Q: The target is an Arenimonas (S)-ureidoglycine aminohydrolase cupin domain-containing protein.

Target sequence: MSSPHVISLPVAVAHEESPVAADRVLSGEPVQSTWLEYADEGSGFYVGRWRCTPGKWRIAYTEQEYCLVLSGTSVLTAEDGTALTVRAGDAFVIPAGFRGTWEVLETTTKRFVIHEPAGGG

Starting nanobody, numbered sequentially: DVQLVESGGGLVQAGGSLRLSCAASGFTISATLMYWGRQAPGKGREWVSGIGTNDGSAAYASSVKGRFTISRDNAKNTLYLQMNNLKPEDTALYYCARRSFNPGSSRYWGQGTQVTVSS

Folding the sequences together gives this model.
Amino acid sequence: MSSPHVISLPVAVAHEESPVAADRVLSGEPVQSTWLEYADEGSGFYVGRWRCTPGKWRIAYTEQEYCLVLSGTSVLTAEDGTALTVRAGDAFVIPAGFRGTWEVLETTTKRFVIHEPAGGG
Amino acid sequence: DVQLVESGGGLVQAGGSLRLSCAASGFTISATLMYWGRQAPGKGREWVSGIGTNDGSAAYASSVKGRFTISRDNAKNTLYLQMNNLKPEDTALYYCARRSFNPGSSRYWGQGTQVTVSS
């Protein structure tokens, strides 16, 4: 079996745009866009870009996610009220099990890496 | 509106075959990552197989590899799971899903179709 090739980014495998579901929205009318650039379903490894317009909504994570903010301003707030403000150049990790809110103050674009072992869901 | 409707389940003897279908509406399945999952009685959900967007490359859980084949028909906007050499431990509610990578987004799930494999 020959080894795989290195993949240069950005590329687009799939693009999805959708408003955040109304039952999770706390304010605004956030609209999300995702560009999936690499996906390995067997290992649960995904790489892409994401963009969202201003708004605030509830989030809950079953996966681990690395994020690098490319532009904009967002605030992630945990259930206990602990808040993290992120801007262009900031990187952070959302651990599995995180529950809280995401607020986009200025349209935010990020690069993400997600790991979710097979059977997540 | 996004909808996923599974069909093709039923009762089958061990060693038999079934083909499940998942009819999608409200989005184009070739433009998103799609997968089959299953849930056996009293157990959590288990990922079974997924299919990518570009070349249709497929991945399988080790428990089904070599026996199950995922595919799609883009013209019919329909996802399939061909299940061969079925075993009693394959008994489960099978559902298809659209994987979303939006923060805190719900995955879109079908209602599921029951597969029961008798020994």
């Amino acid at each position: 079996m020959s080894s795989p090739h290195v993949i240069s980014l950005p590329v687009a495998v799939a693009h999805e745009e959708s408003p955040v579901a109304a039952d999770r929205v706390l304010s605004g009318e956030p609209v999300q866009s995702t560009w999936l650039e690499y996906a390995d379903e067997g290992s649960g490894f995904y790489v892409g870009r994401w963009r969202c317009t201003p708004g605030k909504w509830r989030i809950a994570y079953t996966e681990q996610e690395y994020c690098l903010v490319l532009s904009g301003t967002s605030v992630l707030t945990a259930e206990d009220g602990t808040a993290l403000t992120v801007r262009a150049g900031d990187a952070f990790v959302i651990p599995a099990g995180f529950r809280g809110t995401w607020e986009v103050l200025e349209t935010t674009t990020k690069r993400f890496v997600i790991h979710e072992p097979a059977g997540g869901g | 509106d996004v909808q996923l409707v599974e069909s093709g389940g039923g009762l089958v003897q061990a060693g038999g075959s079934l083909r499940l279908s998942c009819a999608a509406s409200g989005f184009t399945i070739s433009a998103t990552l799609m997968y089959w999952g299953r849930q056996a009685p009293g157990k959590g959900r288990e990922w079974v197989s997924g299919i990518g967007t570009n070349d249709g490359s497929a991945a399988y859980a080790s428990s089904v590899k070599g026996r199950f084949t995922i595919s799609r028909d883009n013209a019919k906007n329909t996802l399939y799971l061909q299940m061969n050499n079925l075993k009693p431990e394959d008994t489960a509610l099978y559902y298809c899903a659209r994987r979303s990578f939006n923060p805190g987004s719900s995955r879109y799930w079908g209602q599921g179709t029951q597969v029961t494999v008798s020994s």

All structures and binding effects here come from computation rather than measurement.

What do L33N in the nanobody's CDR1 and F101A in its CDR3 do?

A: The starting design has no reliable placement on the target, so the contacts of Leu33 and Phe101 are unknown. The pair is expected to hurt and is dropped. The mutant cannot be placed either, so contacts offer no explanation.

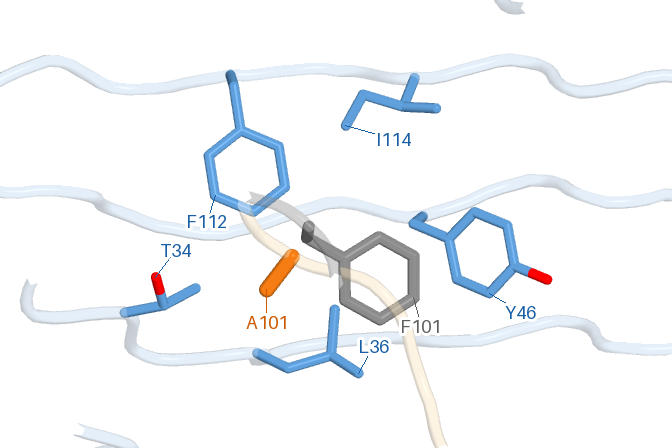
F101A near target Leu36, Tyr46 and Phe112, with the old side chain gray, the new one orange and target residues blue. Only one of the repeated predictions is pictured each time, with dashes for its possible hydrogen bonds; the discussion ignores those that don't recur across predictions.

Q: What about N102G in CDR3?

A: Asn102 likewise has no assignable contacts. Predicted binding is stronger, and this mutant becomes the parent sequence on which substitutions are built. It now docks in a defined way, with Gly102 grazing target Gln32, Thr34 and Trp50. Glycine's small size or backbone freedom may let the loop settle there.

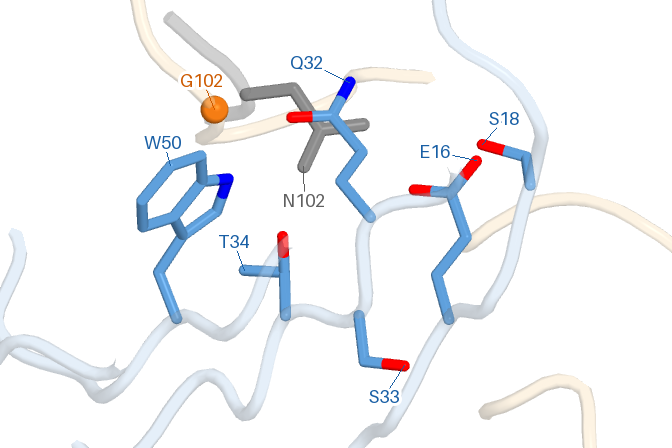
N102G beside target Gln32, Thr34 and Trp50.

Q: How does L33A with R99K fare?

A: Leu33 rests against target Ala14, Glu16 and Leu36, while Arg99 in CDR3 lies against target Tyr46 and forms a salt bridge with Glu116. The mutant scores below the parent sequence and is discarded. Its placement becomes uncertain even though lysine keeps the charge, and either substitution could be responsible.

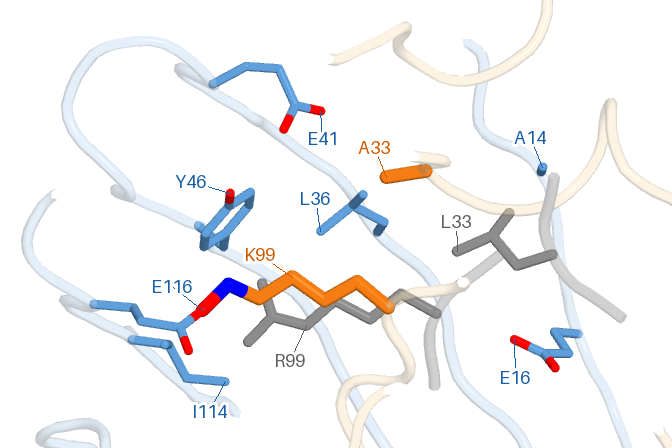
L33A and R99K with target Glu16, Leu36, Tyr46 and Glu116.

Q: And S100D with S105L, both in CDR3?

A: Ser100 only brushes target Glu16 and Gln32, and Ser105 brushes target Glu63. Predicted binding is reduced, so the parent sequence stays. No dependable binding mode emerges. Leucine may suit these polar surroundings poorly, but its effect cannot be separated from the aspartate's.

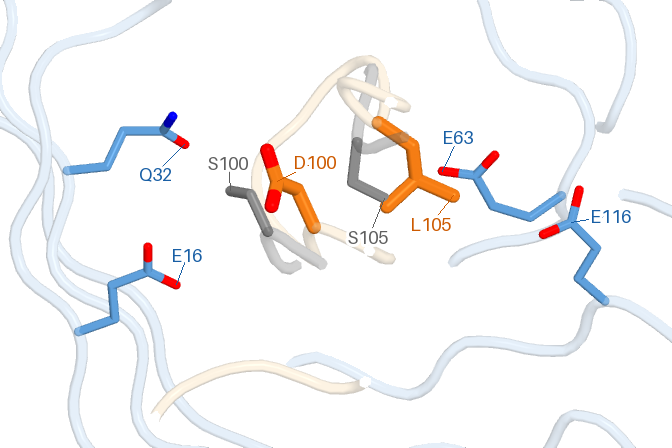
S100D and S105L near target Glu16, Gln32 and Glu63.

Q: What happens with R99Y and G102I?

A: Arg99 pairs with target Glu116, and Gly102 sits lightly by target Gln32, Thr34 and Trp50. Predicted binding is far weaker, and neither is kept. The mutant has no clear placement, plausibly because it both gives up a salt bridge and adds bulk where glycine helped.

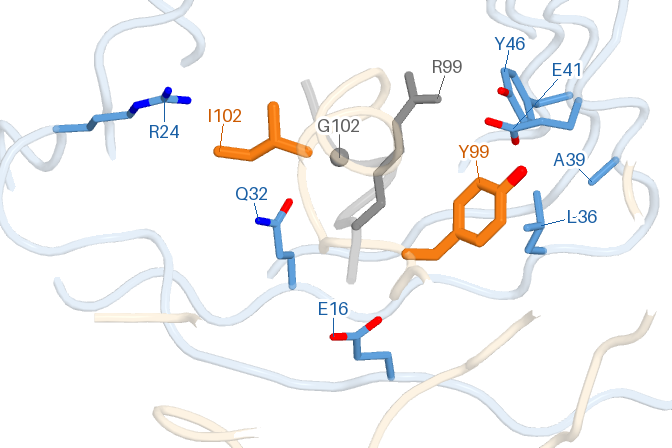
R99Y and G102I among target Gln32, Leu36 and Tyr46.

Q: What do T53V in CDR2 and G104A in CDR3 do?

A: Thr53 hydrogen-bonds to the backbone of target His15 and Glu17 and leans on Glu16. Gly104 skims target Arg24, Ile59, Ala60, Tyr61 and Glu63. The pair is expected to hurt and is left behind. Docking becomes unreliable, perhaps because valine lacks threonine's hydroxyl or because alanine restricts the loop.

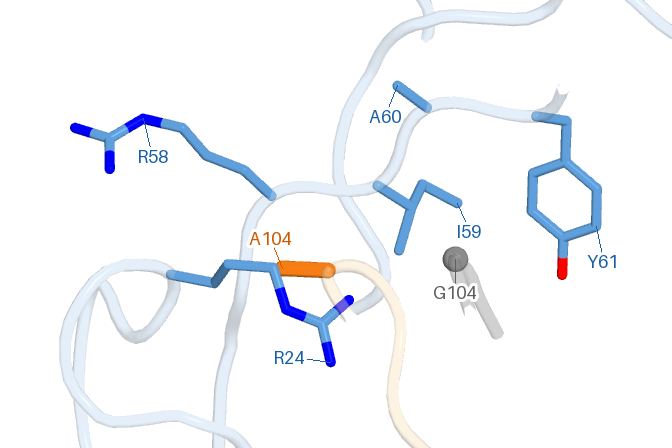
G104A, with the mutant overlaid on the earlier pose, near target Arg24, Ile59 and Tyr61.

Q: How about L33S with R107Y?

A: Leu33 contacts target Ala14, Glu16 and Leu36. Arg107 in CDR3 forms salt bridges with target Glu41 and Glu116 and a hydrogen bond with Tyr46. Predicted binding is improved, making this the parent sequence.

The nanobody shifts: Ser33 hydrogen-bonds to target Glu41, and Tyr107 has no lasting contact. Binder Asn54 and Ala59 now meet target Tyr38 and Glu41, respectively, while binder Thr53 leaves target Glu16 and binder Phe101 leaves target Thr34. The gain may come from this rearrangement as a whole.

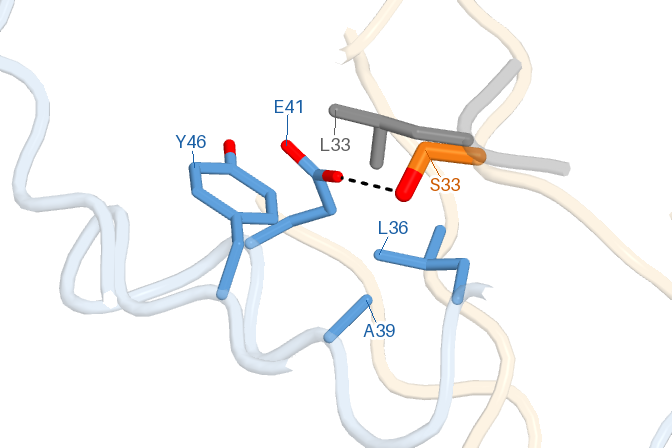
L33S, with the old binder overlaid on the new pose, near target Leu36, Glu41 and Tyr46.

Q: What does S57D in CDR2 do alone?

A: Ser57 just reaches target Ala39, Asp40 and Glu41. Predicted binding is essentially unchanged, so the parent sequence stays. Asp57 hydrogen-bonds to the backbone of target Asp40 and Glu41, but their negative side chains may repel it enough to cancel the benefit.

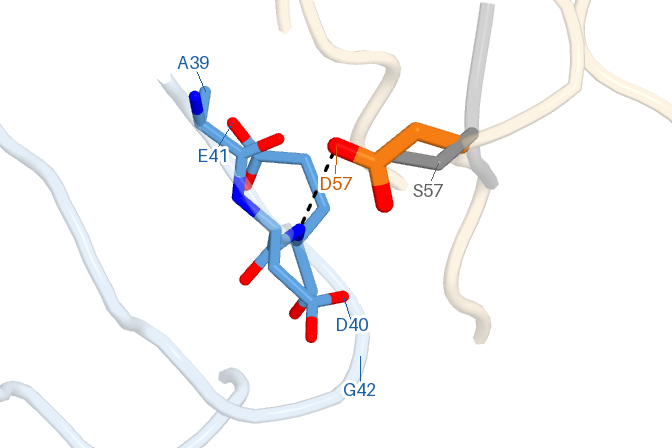
S57D beside target Ala39, Asp40 and Glu41.

Q: And G50R, also in CDR2?

A: Gly50 makes glancing contact with target Glu41. The mutant scores below the parent sequence and is set aside. Arg50 forms a salt bridge with that glutamate, but the nanobody moves, and its Ser33 and Ala59 lose their contacts with it. The long side chain seems to displace a better arrangement.

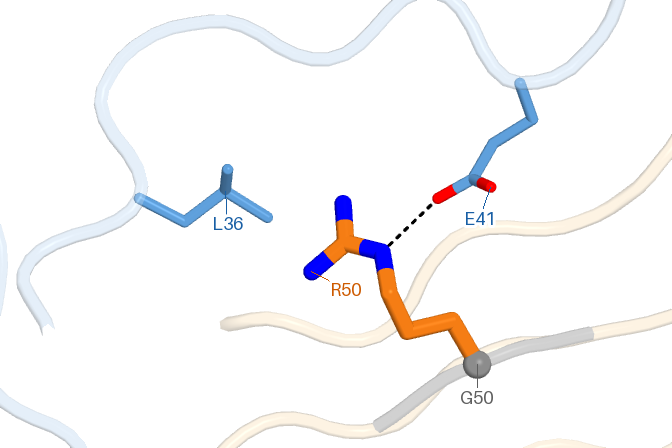
G50R, with the old binder overlaid on the new pose, near target Leu36 and Glu41.

Q: What comes of S33A with R99K?

A: Ser33 hydrogen-bonds to target Glu41, and Arg99 pairs with target Glu116. Predicted binding is weaker, so both stay as they are. Lys99 preserves the salt bridge, whereas Ala33 merely grazes target Leu36 and Glu41. The missing hydroxyl is a plausible cause, although lysine may also contribute.

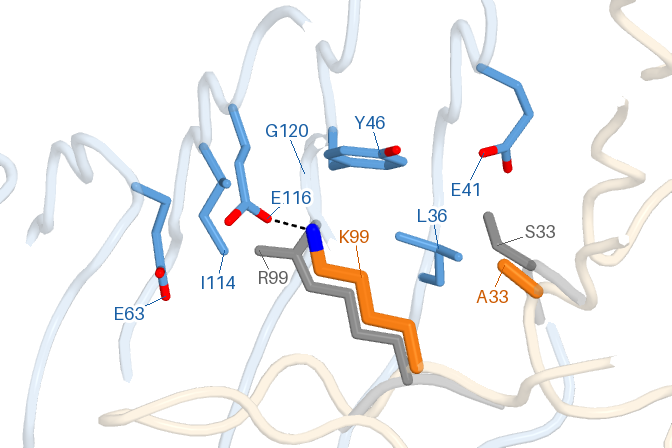
S33A and R99K with target Leu36, Glu41 and Glu116.

Q: What about F27K in CDR1 with F101H?

A: Phe27 lies against target Glu16, and Phe101 against target Leu36, Tyr46 and Phe112. This mutant scores far below the parent sequence and is dropped. Lys27 and His101 hydrogen-bond to the target backbone at Glu17 and Thr34, respectively, but the histidine misses target Phe112. A more polar ring probably suits this hydrophobic patch less well, though F27K may share the blame.

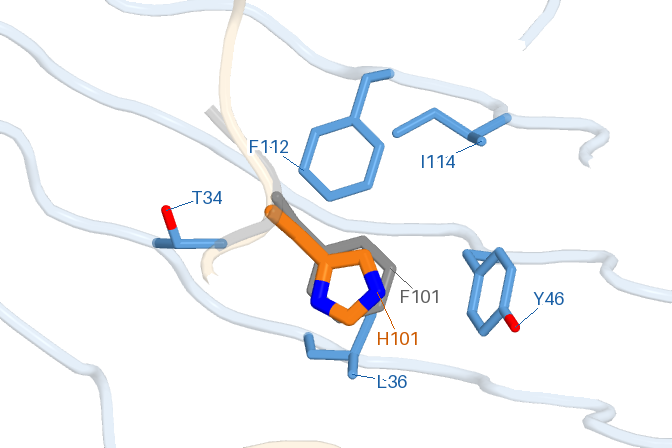
F101H among target Thr34, Leu36, Tyr46 and Phe112.

Q: How does S105E fare?

A: Ser105 lightly touches target Arg24 and Glu63. The substitution is expected to hurt and is not kept. Glu105 gains a hydrogen bond to target Gln32, and contacts elsewhere are both gained and lost, so they give no clear explanation. A larger, acidic side chain may be unwelcome near target Glu63.

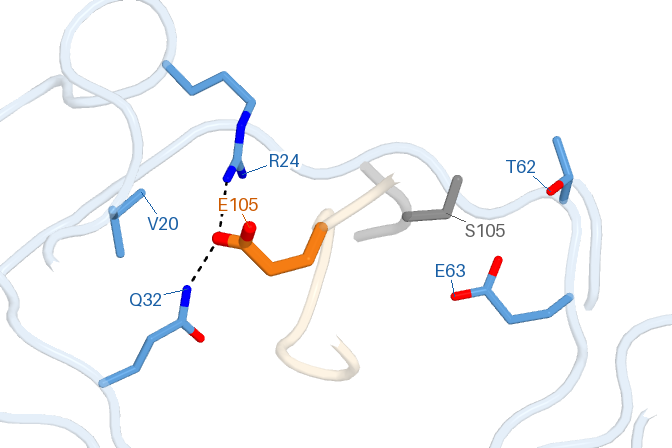
S105E near target Arg24, Gln32 and Glu63.

Q: What if S57D is combined with T53L?

A: Thr53 now rests on target Leu36 and Ala39, and Ser57 skims target Ala39 through Glu41. Predicted binding is stronger, and both enter the parent sequence. Leu53 spreads along target Leu36, Glu37 and Tyr38, while binder Asn54 loses its contact with that tyrosine. Asp57 hydrogen-bonds to the backbone of target Glu41. Since S57D alone makes little difference, leucine's larger nonpolar surface probably supplies the gain.

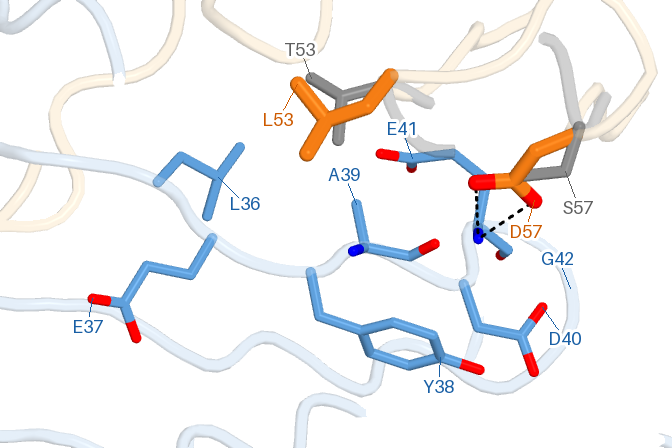
T53L and S57D along target Leu36, Tyr38, Asp40 and Glu41.

Q: And S100D with S106K in CDR3?

A: Ser100 scarcely reaches target Gln32, and Ser106 is at the edge of target Arg24. The pair is expected to help and is carried forward. Asp100 hydrogen-bonds to target Gln32. Lys106 forms a salt bridge with target Asp23 and lies along Ala21 and Arg24, despite the arginine's like charge. Binder Tyr107 also meets target Gly121. Turning marginal contacts into specific polar ones may explain the gain, though neither substitution is isolated.

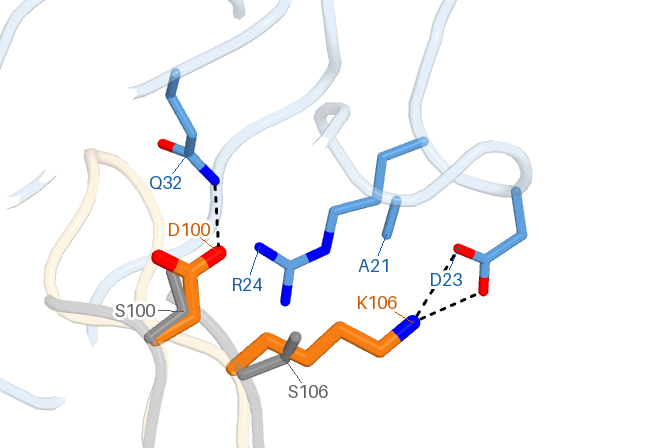
S100D and S106K with target Ala21, Asp23, Arg24 and Gln32.

Q: What do G52I and D57N do in CDR2?

A: Gly52 brushes target Ala39 and Glu41. Asp57 sits against target Asp40 and Glu41, bonding to the latter's backbone. Predicted binding is sharply reduced, and the parent sequence stands. Ile52 presses on target Glu41, Asn57 finds no stable partner, and binder Phe27, Ala31 and Ser33 all lose contacts. Bulk at position 52 may push CDR1 away, and losing the aspartate's contacts could add to the cost.

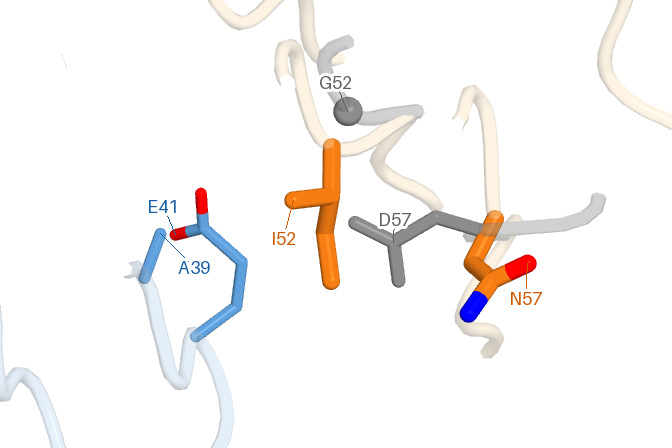
G52I and D57N, with the old binder overlaid on the new pose, near target Ala39 and Glu41.

Q: How about A31V, A58T and S105G, one in each CDR?

A: Ala31 touches target Ala14, Ala58 has no consistent contact, and Ser105 hydrogen-bonds to target Glu63. The mutant scores above the parent sequence and replaces it. Val31 stays on target Ala14, Thr58 grazes target Glu41, and Gly105 grazes target Arg24. Binder Asp100 gains a salt bridge to that arginine, while binder Gly104 loses a backbone hydrogen bond to target Tyr61. Glycine may let CDR3 readjust, or valine may fit more snugly, but the credit cannot be divided.

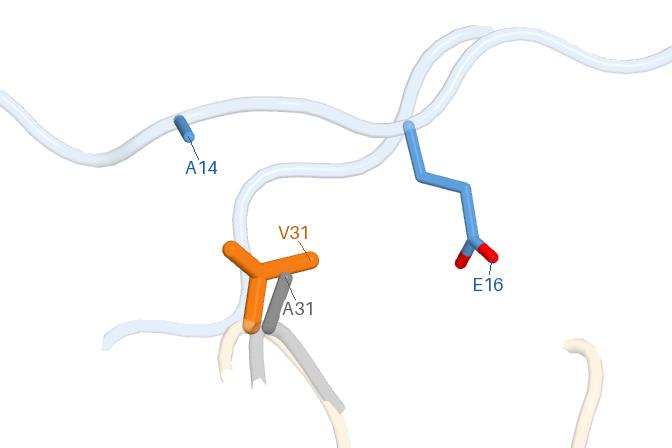
A31V beside target Ala14 and Glu16.

Q: What happens with V31I, F101T and P103S?

A: Val31 contacts target Ala14, and Phe101 covers target Leu36, Tyr46 and Phe112. Pro103 in CDR3 nestles against target Trp50, Trp57, Trp102 and Lys110, with backbone hydrogen bonds to Arg24 and Trp57. Predicted binding is much weaker, and none is retained. Ile31 moves to target Glu16, Thr101 keeps only target Phe112, and Ser103 only target Trp50. Binder Asp100 also loses its salt bridge. Small polar residues probably leave both hydrophobic patches poorly filled, though the individual costs are unknown.

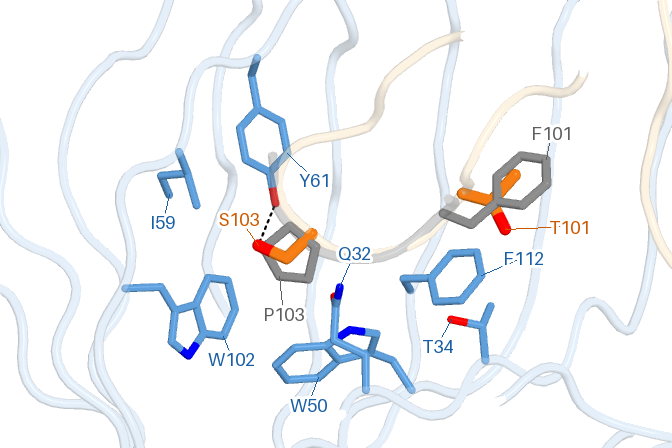
F101T and P103S near target Trp50, Trp102 and Phe112.

Q: Which design is best overall?

A: It carries A31V, L33S, T53L, S57D, A58T, S100D, N102G, S105G, S106K and R107Y. Its predicted binding is far stronger than the starting design's, and its interface is modelled with confidence.

Final nanobody: DVQLVESGGGLVQAGGSLRLSCAASGFTISVTSMYWGRQAPGKGREWVSGIGLNDGDTAYASSVKGRFTISRDNAKNTLYLQMNNLKPEDTALYYCARRDFGPGGKYYWGQGTQVTVSS

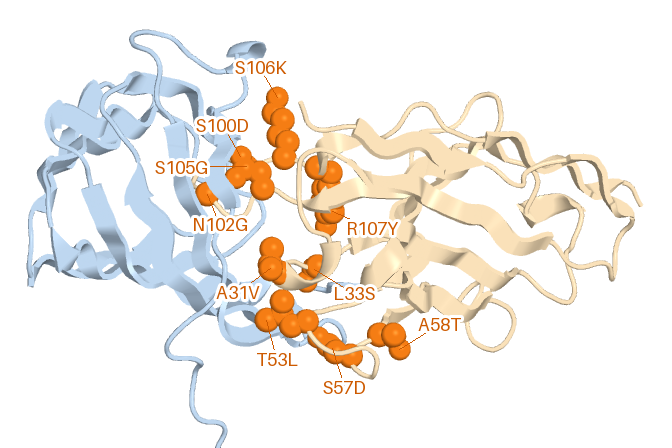
The final complex, with the target pale blue, the binder pale orange and side chains that differ from the start as orange spheres.

Q: What does this target want from a binder?

A: The predictions favor a CDR3 that covers two hydrophobic patches, with Phe101 on target Leu36, Tyr46 and Phe112, and Pro103 among the target's tryptophans. Glycine is favored between them at 102, and small residues appear to suit 104 and 105. Charges surround this core: binder Arg98, Arg99, Asp100 and Lys106 pair with target Glu16, Glu116, Arg24 and Asp23, respectively.

Outside CDR3, they favor a nonpolar Leu53 against target Leu36 and Tyr38, and hydroxyls on binder Ser33 and Tyr35 that bond to target Glu41.

They disfavor bulk at binder positions 50 and 105 and, judging only from combined substitutions, bulk at 52 and polar replacements at 101 and 103. A new salt bridge or hydrogen bond is not by itself a reason to expect stronger binding, especially when it displaces existing contacts.